# Mutating a nanobody against a Rhizobium/Agrobacterium antitoxin

Target antitoxin (possibly one domain of the protein): MRTVMFSKARDELASLLDEVANDRTAIEIMRRDKASAILIDKREYEGMLETLYLMSTPANAKRLMDAIENANSGKVEYHDLID

Starting nanobody: QVQLVESGGGLVQPGGSLRLSCAASGSDFRPASMGWYRQAPGKQRELVAHITLLGSTKYADSVKGRFTISRDNAKNTVYLQMNSLKPEDTAVYYCNEILTLYGFGISRPLEIPSSWGQGTQVTVSS

In silico complex, binder last:
């Protein structure tokens, strides 16, 4: 994970937003004497929250694990997401 | 096994409105992302609306501005409000679970396949 200082993030925010969207990687934004923050693509963040949500009950977790197993054996359909 | 039941279809005149509902039978189904699909005779099934766990929505260009997907987590139900209906909206409408999982360094979503229900017929005719 890349780390950038606040001043660079302020000056280059548009390019950093493009970077996290294109590369699907997170960027740490550091500030002097203040808590750091993470810049992350929205899709990555929602995916992490949905994974945690599904793992919170045994029934959902089983459904998720079954689907991953089917994907690994090629038993899945791809559906294009619309913008 | 999850069973999804679509309802609310019918015959309507052009310019009319319908509200579709999608409910799961069984007590343990708590989906993250859901979508509405449609299939016209002789055509492939297409995704027309998508709602995420946090309520973010996306639409096919053909329905944007006319259709609204929503969810009621207390009732575990997903809706499709269809306004300004056109003859080309005539199809069987289906709901289904979509899981788009993104991890750091993963370039593609993982989609969870699910079983299709019977659908609900929407017919737009003068």
């Amino acid at each position: 994970m890349r780390t950038v200082m606040f001043s660079k993030a302020r000056d280059e925010l548009a390019s950093l937003l493009d970077e996290v969207a294109n590369d699907r990687t997170a960027i740490e934004i550091m500030r002097r004497d203040k808590a750091s923050a993470i810049l992350i693509d929205k899709r990555e963040y929602e995916g992490m929250l949905e994974t945690l949500y599904l793992m919170s009950t045994p029934a959902n977790a089983k459904r998720l694990m079954d689907a991953i197993e089917n994907a690994n054996s090629g038993k899945v359909e791809y559906h294009d997401l619309i913008d | 096994q999850v069973q999804l039941v679509e309802s609310g279809g019918g015959l309507v005149q052009p310019g009319g409105s319908l509200r579709l509902s999608c409910a799961a039978s069984g007590s343990d189904f708590r989906p993250a992302s859901m979508g509405w699909y449609r299939q016209a005779p002789g055509k492939q099934r297409e995704l027309v609306a998508h709602i995420t766990l946090l309520g973010s929505t996306k639409y096919a260009d053909s329905v944007k501005g006319r259709f609204t997907i929503s969810r009621d987590n207390a009732k575990n139900t997903v809706y499709l409000q269809m306004n300004s209906l056109k003859p080309e909206d005539t199809a069987v409408y289906y709901c289904n679970e979509i899981l788009t999982l993104y991890g750091f360094g993963i370039s593609r979503p993982l989609e969870i396949p699910s079983s299709w229900g019977q659908g609900t017929q929407v017919t737009v005719s003068s």

The site covered a helical stretch of the target, including acidic Glu46 and Glu50 and hydrophobic Tyr53 and Leu54, and extended past Arg63 to the C-terminal tail. The nanobody's CDR loops mainly met the helices, while its framework and part of CDR2 met the tail. Numbering is sequential along each chain, not by antibody convention, and all mutations were in the binder.

All structures were computed, and every effect reported here came from a model's rating of the interface, not from a measurement.

## CDR1, CDR2 and the target helices

The first variant combined Phe29 to Leu, Leu53 to Val and Leu101 to Ile, and was predicted to destabilize the complex. Phe29 had rested against target Arg63, and Leu53 against target Glu50 and Tyr53, while Leu101 only grazed the surface. Smaller side chains may have filled those spaces poorly, but there was no reliable pose to check.

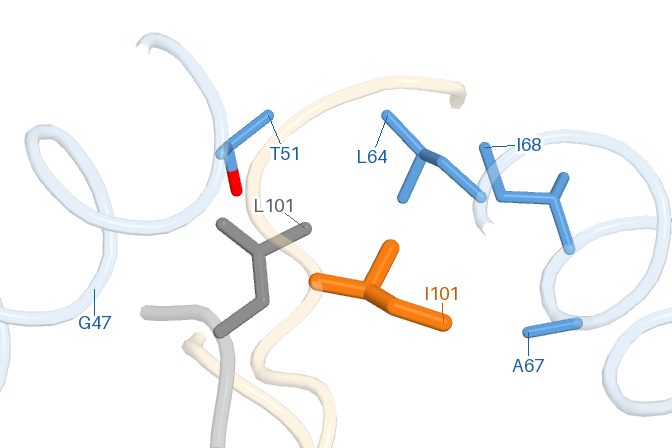
Leu101 to Ile, with the old side chain gray, the new one orange and target residues, including Thr51, Leu64 and Ile68, blue. The close-ups each come from a single predicted structure, whose polar contacts are dashed; some don't hold up in repeat predictions, and the text doesn't count them.

Ser56 to Thr with Ser107 to Leu was predicted to stabilize the complex. Thr56 kept serine's hydrogen bonds to target Lys42 and Glu46, and its extra methyl may have steadied them. Leu107 only brushed target Glu44. Elsewhere, binder Ala32 and Tyr102 gained packing while other contacts lapsed, so neither mutation could be credited alone. Both were carried forward in the best design so far.

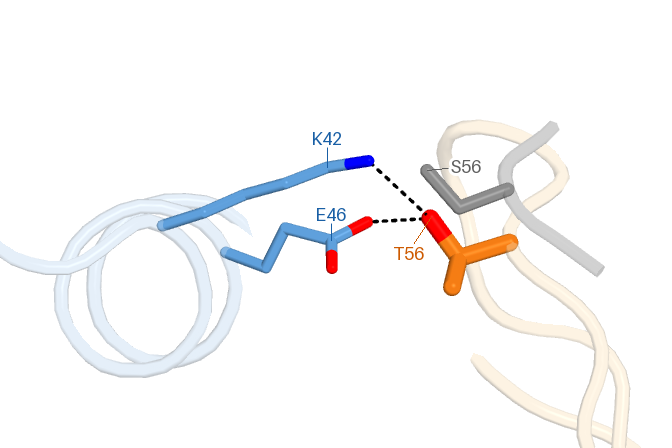
Ser56 to Thr beside target Lys42 and Glu46.

On that background, Leu53 to Gln, Leu101 to Arg and Glu111 to Arg were predicted to destabilize the complex greatly. Leu53 had packed against target Glu50 and Tyr53, Leu101 had settled against target Leu64 and Ile68, and Glu111 had skimmed the tail. Losing hydrophobic packing was a plausible cause, but the variant could not be placed with confidence.

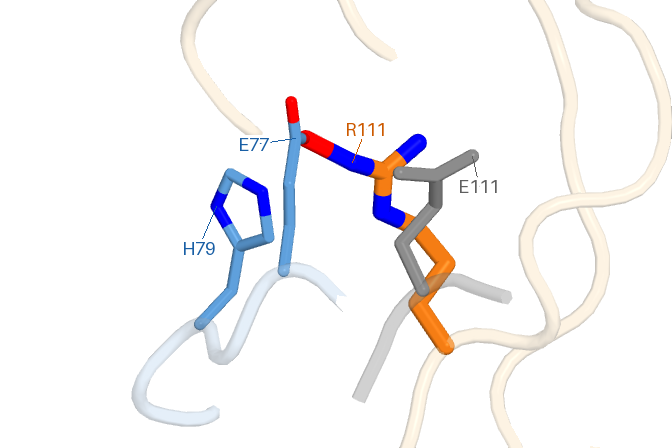
Glu111 to Arg with target Glu77 and His79.

Asp28 to Glu, Ser33 to Asn and Phe104 to Trp together were predicted to destabilize the complex. Glu28 sat more loosely on target Ala59, and Trp104 kept target Ile68 but lost Thr51. Asn33 still hydrogen-bonded to target Glu50, yet binder Ala32 and Leu53 lost their hold on that glutamate, which now bonded to the CDR3 backbone. This rearrangement may have been a poor trade.

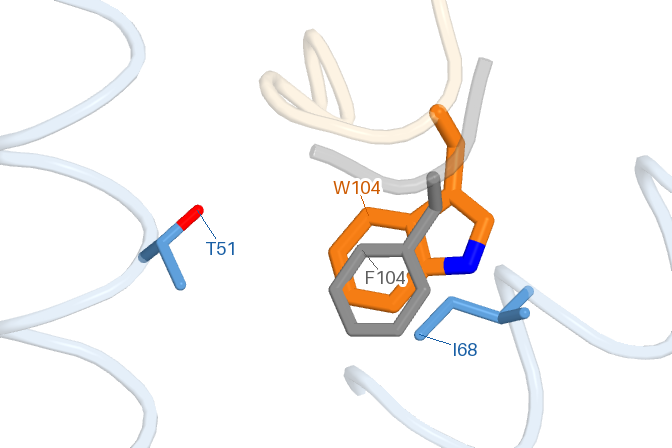
Phe104 to Trp with target Thr51 and Ile68.

Destabilization was also predicted for Phe29 to Tyr with Arg30 to Gly. Tyr29 still lay against target Arg63. Gly30 kept the backbone hydrogen bond to target Tyr53 but lost the one to Asn60, and binder Ala32 slipped off target Leu54. Glycine's flexibility may have loosened CDR1.

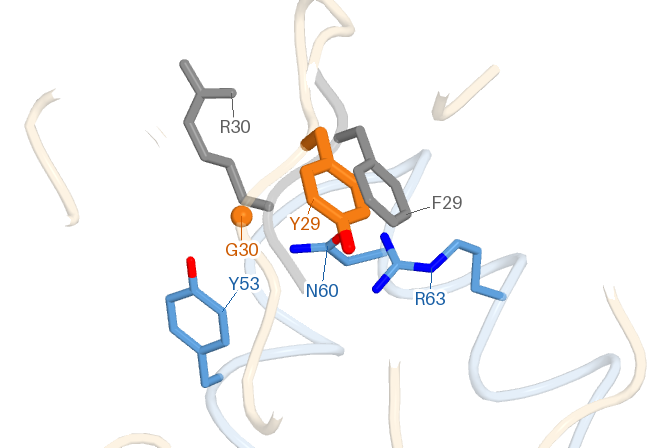
Arg30 to Gly and Phe29 to Tyr with target Tyr53, Asn60 and Arg63.

Pairing Leu53 to Gln with Glu111 to Arg was predicted to destabilize the complex severely. No dependable pose emerged even with Leu101 retained, so the earlier loss had not required Arg101. Leu53 had supplied packing and a backbone hydrogen bond to target Glu50, whereas Glu111 had made little contact, which made Gln53 the likelier cause.

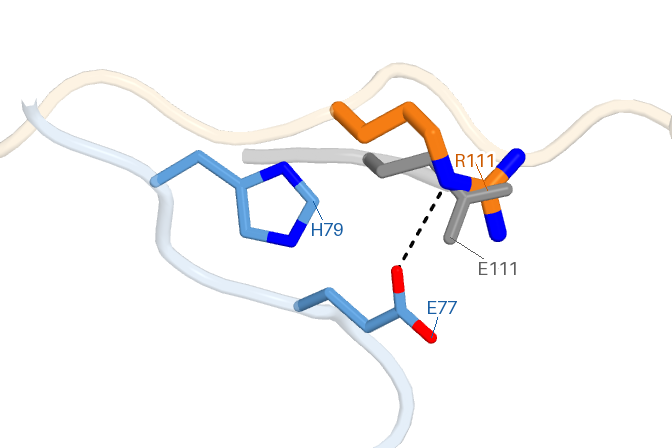
Glu111 to Arg, shown with target Glu77 and His79.

A variant with Leu53 to Lys, Thr56 to Glu and Glu111 to Leu brought a large predicted destabilization. Its pose was uncertain, leaving only the old contacts as a guide. Lysine put a charge where leucine had packed against target Tyr53, and Glu56 replaced a hydroxyl bonded to target Glu46 with a carboxylate that could repel it.

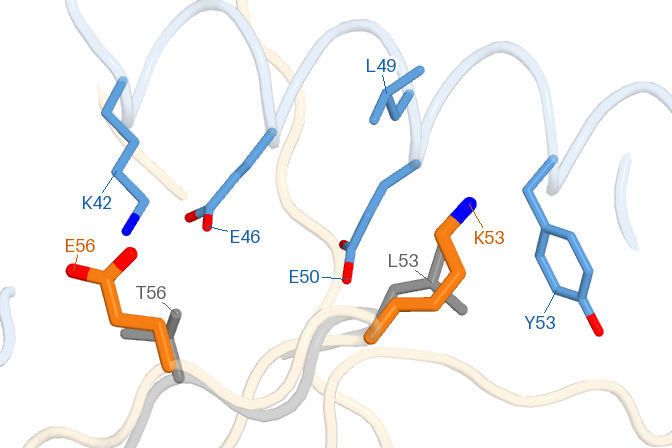
Leu53 to Lys and Thr56 to Glu with target Lys42, Glu46, Glu50 and Tyr53.

## The edges of the interface

Lys58 to Trp with Tyr59 to Phe was predicted to destabilize the complex. Both original residues had lightly touched the target's tail. Trp58 gained packing against target Leu81, but Phe59 made no steady contact, and binder Ala32 lost target Leu54. Removing a positive charge near the acidic tail may have outweighed the added packing.

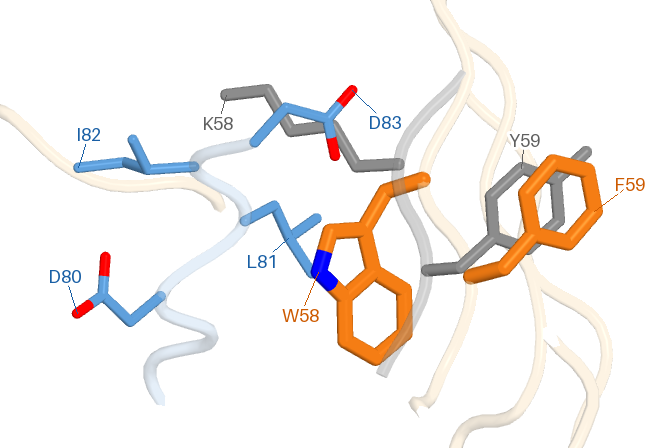
Lys58 to Trp and Tyr59 to Phe with target Asp80 through Asp83.

The complex was predicted to be less stable with Tyr102 to Arg, Arg108 to Thr and Pro113 to Tyr. Arg102 formed a salt bridge with target Glu44, but gave up tyrosine's packing against target Met48 and approached the like charge of target Arg24. Those costs may have exceeded the gain. Positions 108 and 113 made marginal contact at most.

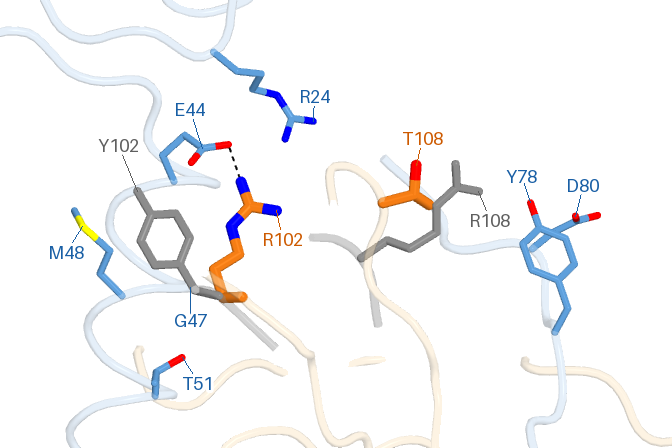
Tyr102 to Arg and Arg108 to Thr with target Arg24, Glu44, Met48 and Asp80.

## CDR1 and the surface around target Tyr53

Arg30 to Thr plus Thr57 to Asn was predicted to destabilize the complex. Arg30 had made backbone hydrogen bonds to target Tyr53 and Asn60, while binder Thr57 had no lasting contact. A side-chain change can alter backbone shape, so CDR1 may have shifted, though the pose was too uncertain to tell.

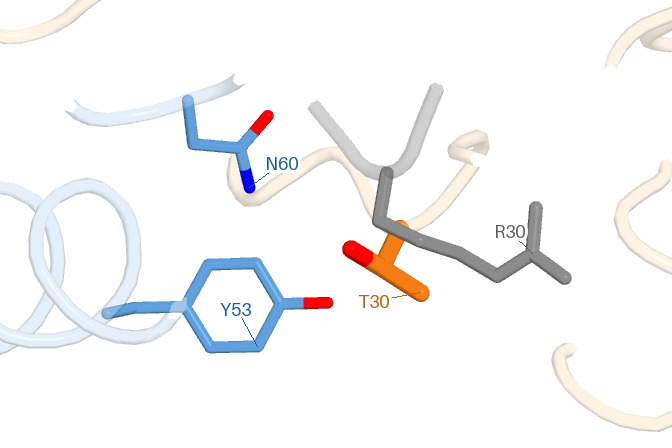
Arg30 to Thr with target Tyr53 and Asn60.

For Ala32 to His with Ile106 to Leu, the prediction was strong destabilization. Ala32 had nestled among target Glu50, Tyr53 and Leu54, whereas Ile106 had no steady partner. No reliable pose was obtained, but a histidine ring could well have crowded a space suited to a methyl group.

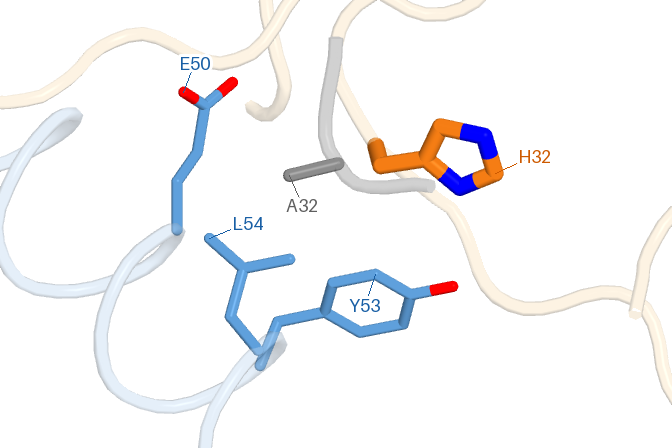
Ala32 to His with target Glu50, Tyr53 and Leu54.

Pro31 to Ala and Ile112 to Tyr were together predicted to destabilize the complex sharply. Pro31 had only grazed target Tyr53 and Arg63 but may have stiffened CDR1. Ile112 had packed against target Val76, where tyrosine might have been too bulky. Without a trustworthy pose, both explanations stayed open.

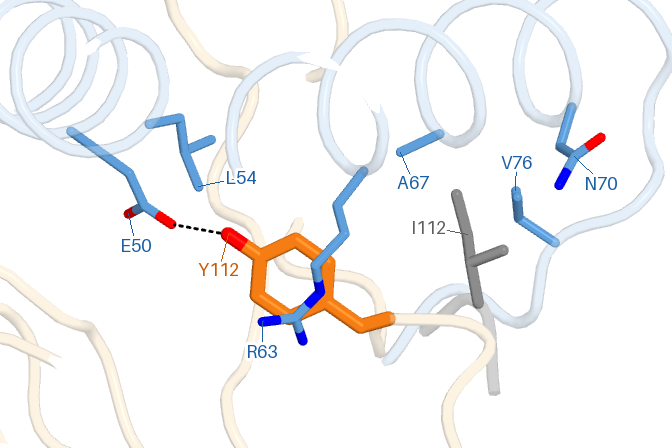
Ile112 to Tyr with target residues including Arg63, Ala67 and Val76.

Combining Arg30 to His, Ala32 to Ser and Tyr59 to Gly was predicted to destabilize the complex. The variant had no well-defined placement. Both CDR1 positions had contacted target Tyr53, and serine's hydroxyl may have suited that packed spot poorly. Tyr59 had made little contact, although glycine there could have loosened the nanobody itself.

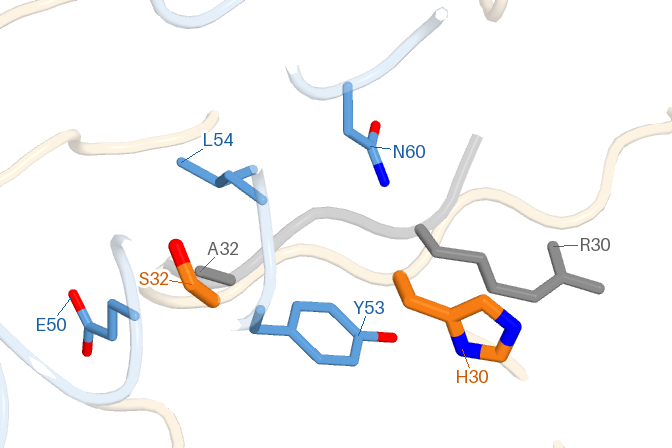
Ala32 to Ser and Arg30 to His with target Glu50, Tyr53, Leu54 and Asn60.

Ala32 to Lys with Thr57 to Gln was predicted to leave the complex far less stable. Lysine could in principle have paired with target Glu50, but no convincing pose appeared. Since binder Thr57 had lacked steady contacts, crowding at position 32 was the simpler reading, as with histidine.

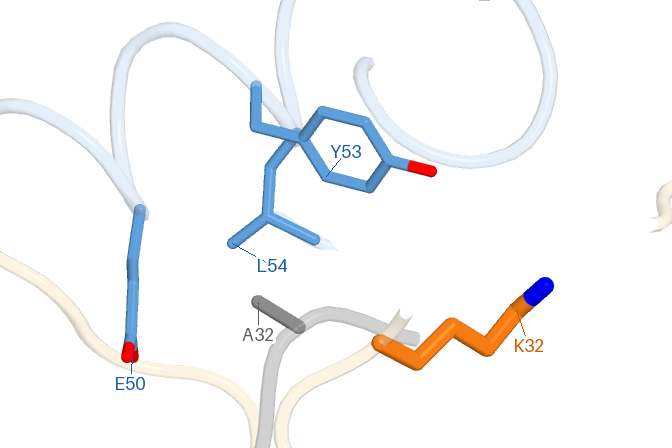
Ala32 to Lys with target Glu50, Tyr53 and Leu54.

## CDR2, CDR3 and the target's tail

Phe104 to Tyr with Leu110 to Tyr left predicted stability essentially unchanged. Position 104 exchanged target Thr51 and Ile68 for packing against Ala71 and a hydrogen bond to Asn72. Position 110 exchanged target Tyr78 for His79 and a backbone hydrogen bond with Glu77. Gains and losses apparently balanced, and neither mutation was kept.

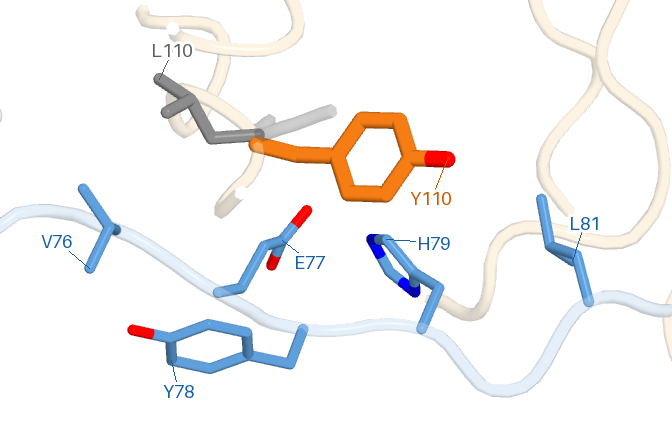
Leu110 to Tyr with target Glu77, Tyr78 and His79.

Returning Thr56 to Ser alongside Ile106 to Leu was predicted to destabilize the complex. Ser56 still hydrogen-bonded to target Lys42 and Glu46, and position 106 remained without a steady partner, so the contacts did not explain the result. It fitted a preference for threonine without isolating one.

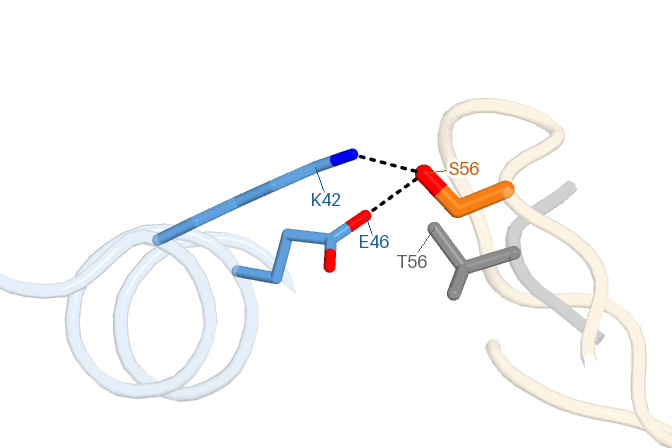
Thr56 to Ser beside target Lys42 and Glu46.

Lys58 to Arg, Leu101 to Arg and Glu111 to Arg were predicted to stabilize the complex greatly, giving a new best design so far. Arg58 packed against target Ile82 and Asp83, where lysine had only brushed the tail. Arg101 lost target Leu64 but kept Ile68 and hydrogen-bonded to Tyr78. Arg111 formed a salt bridge with target Glu50, paired its backbone with that of target His79, and packed against His79 and Leu81. Binder Tyr37 and His50 also gained tail contacts.

Arginine's long stem and charged tip probably suited this mixed hydrophobic and acidic surface, though no single mutation could take the credit. Arg101 and Arg111 had fared badly alongside Gln53, which again suggested that Gln53 was the liability, with the caveat that Arg58 was also new here.

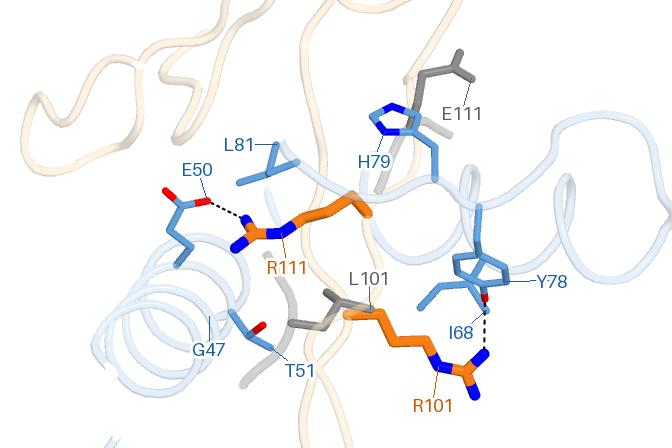
Glu111 to Arg and Leu101 to Arg, with the old binder laid onto the new pose, near target Glu50, Ile68, Tyr78 and His79.

## The whole interface

That variant was the best overall, differing from the start by Thr56, Arg58, Arg101, Leu107 and Arg111. Its complex was predicted to be far more stable than the original, with moderate confidence in the modelled interface.

Final nanobody: QVQLVESGGGLVQPGGSLRLSCAASGSDFRPASMGWYRQAPGKQRELVAHITLLGTTRYADSVKGRFTISRDNAKNTVYLQMNSLKPEDTAVYYCNEILTRYGFGILRPLRIPSSWGQGTQVTVSS

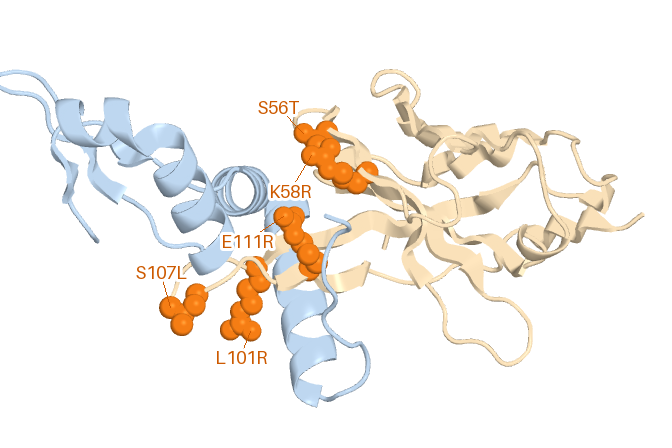
The final complex, with the target pale blue, the binder pale orange and side chains that differ from the start as orange spheres.

On the target helices, the predictions favored a binder with a small Ala32 and a hydrophobic Leu53 against target Glu50 and Tyr53. Hydroxyls at binder positions 33, 52 and 56 bonded to the target's glutamates, Arg30 supplied backbone hydrogen bonds, and binder Glu97, never varied, paired with target Arg63. Along the tail, the predictions favored arginines at binder positions 58, 101 and 111 as a set, with Arg111 linking the tail to target Glu50.

They disfavored variants that put bulk at binder position 32, replaced Leu53 or Arg30, or placed an acid at position 56. Because mutations always came in groups, each of these preferences remained an inference.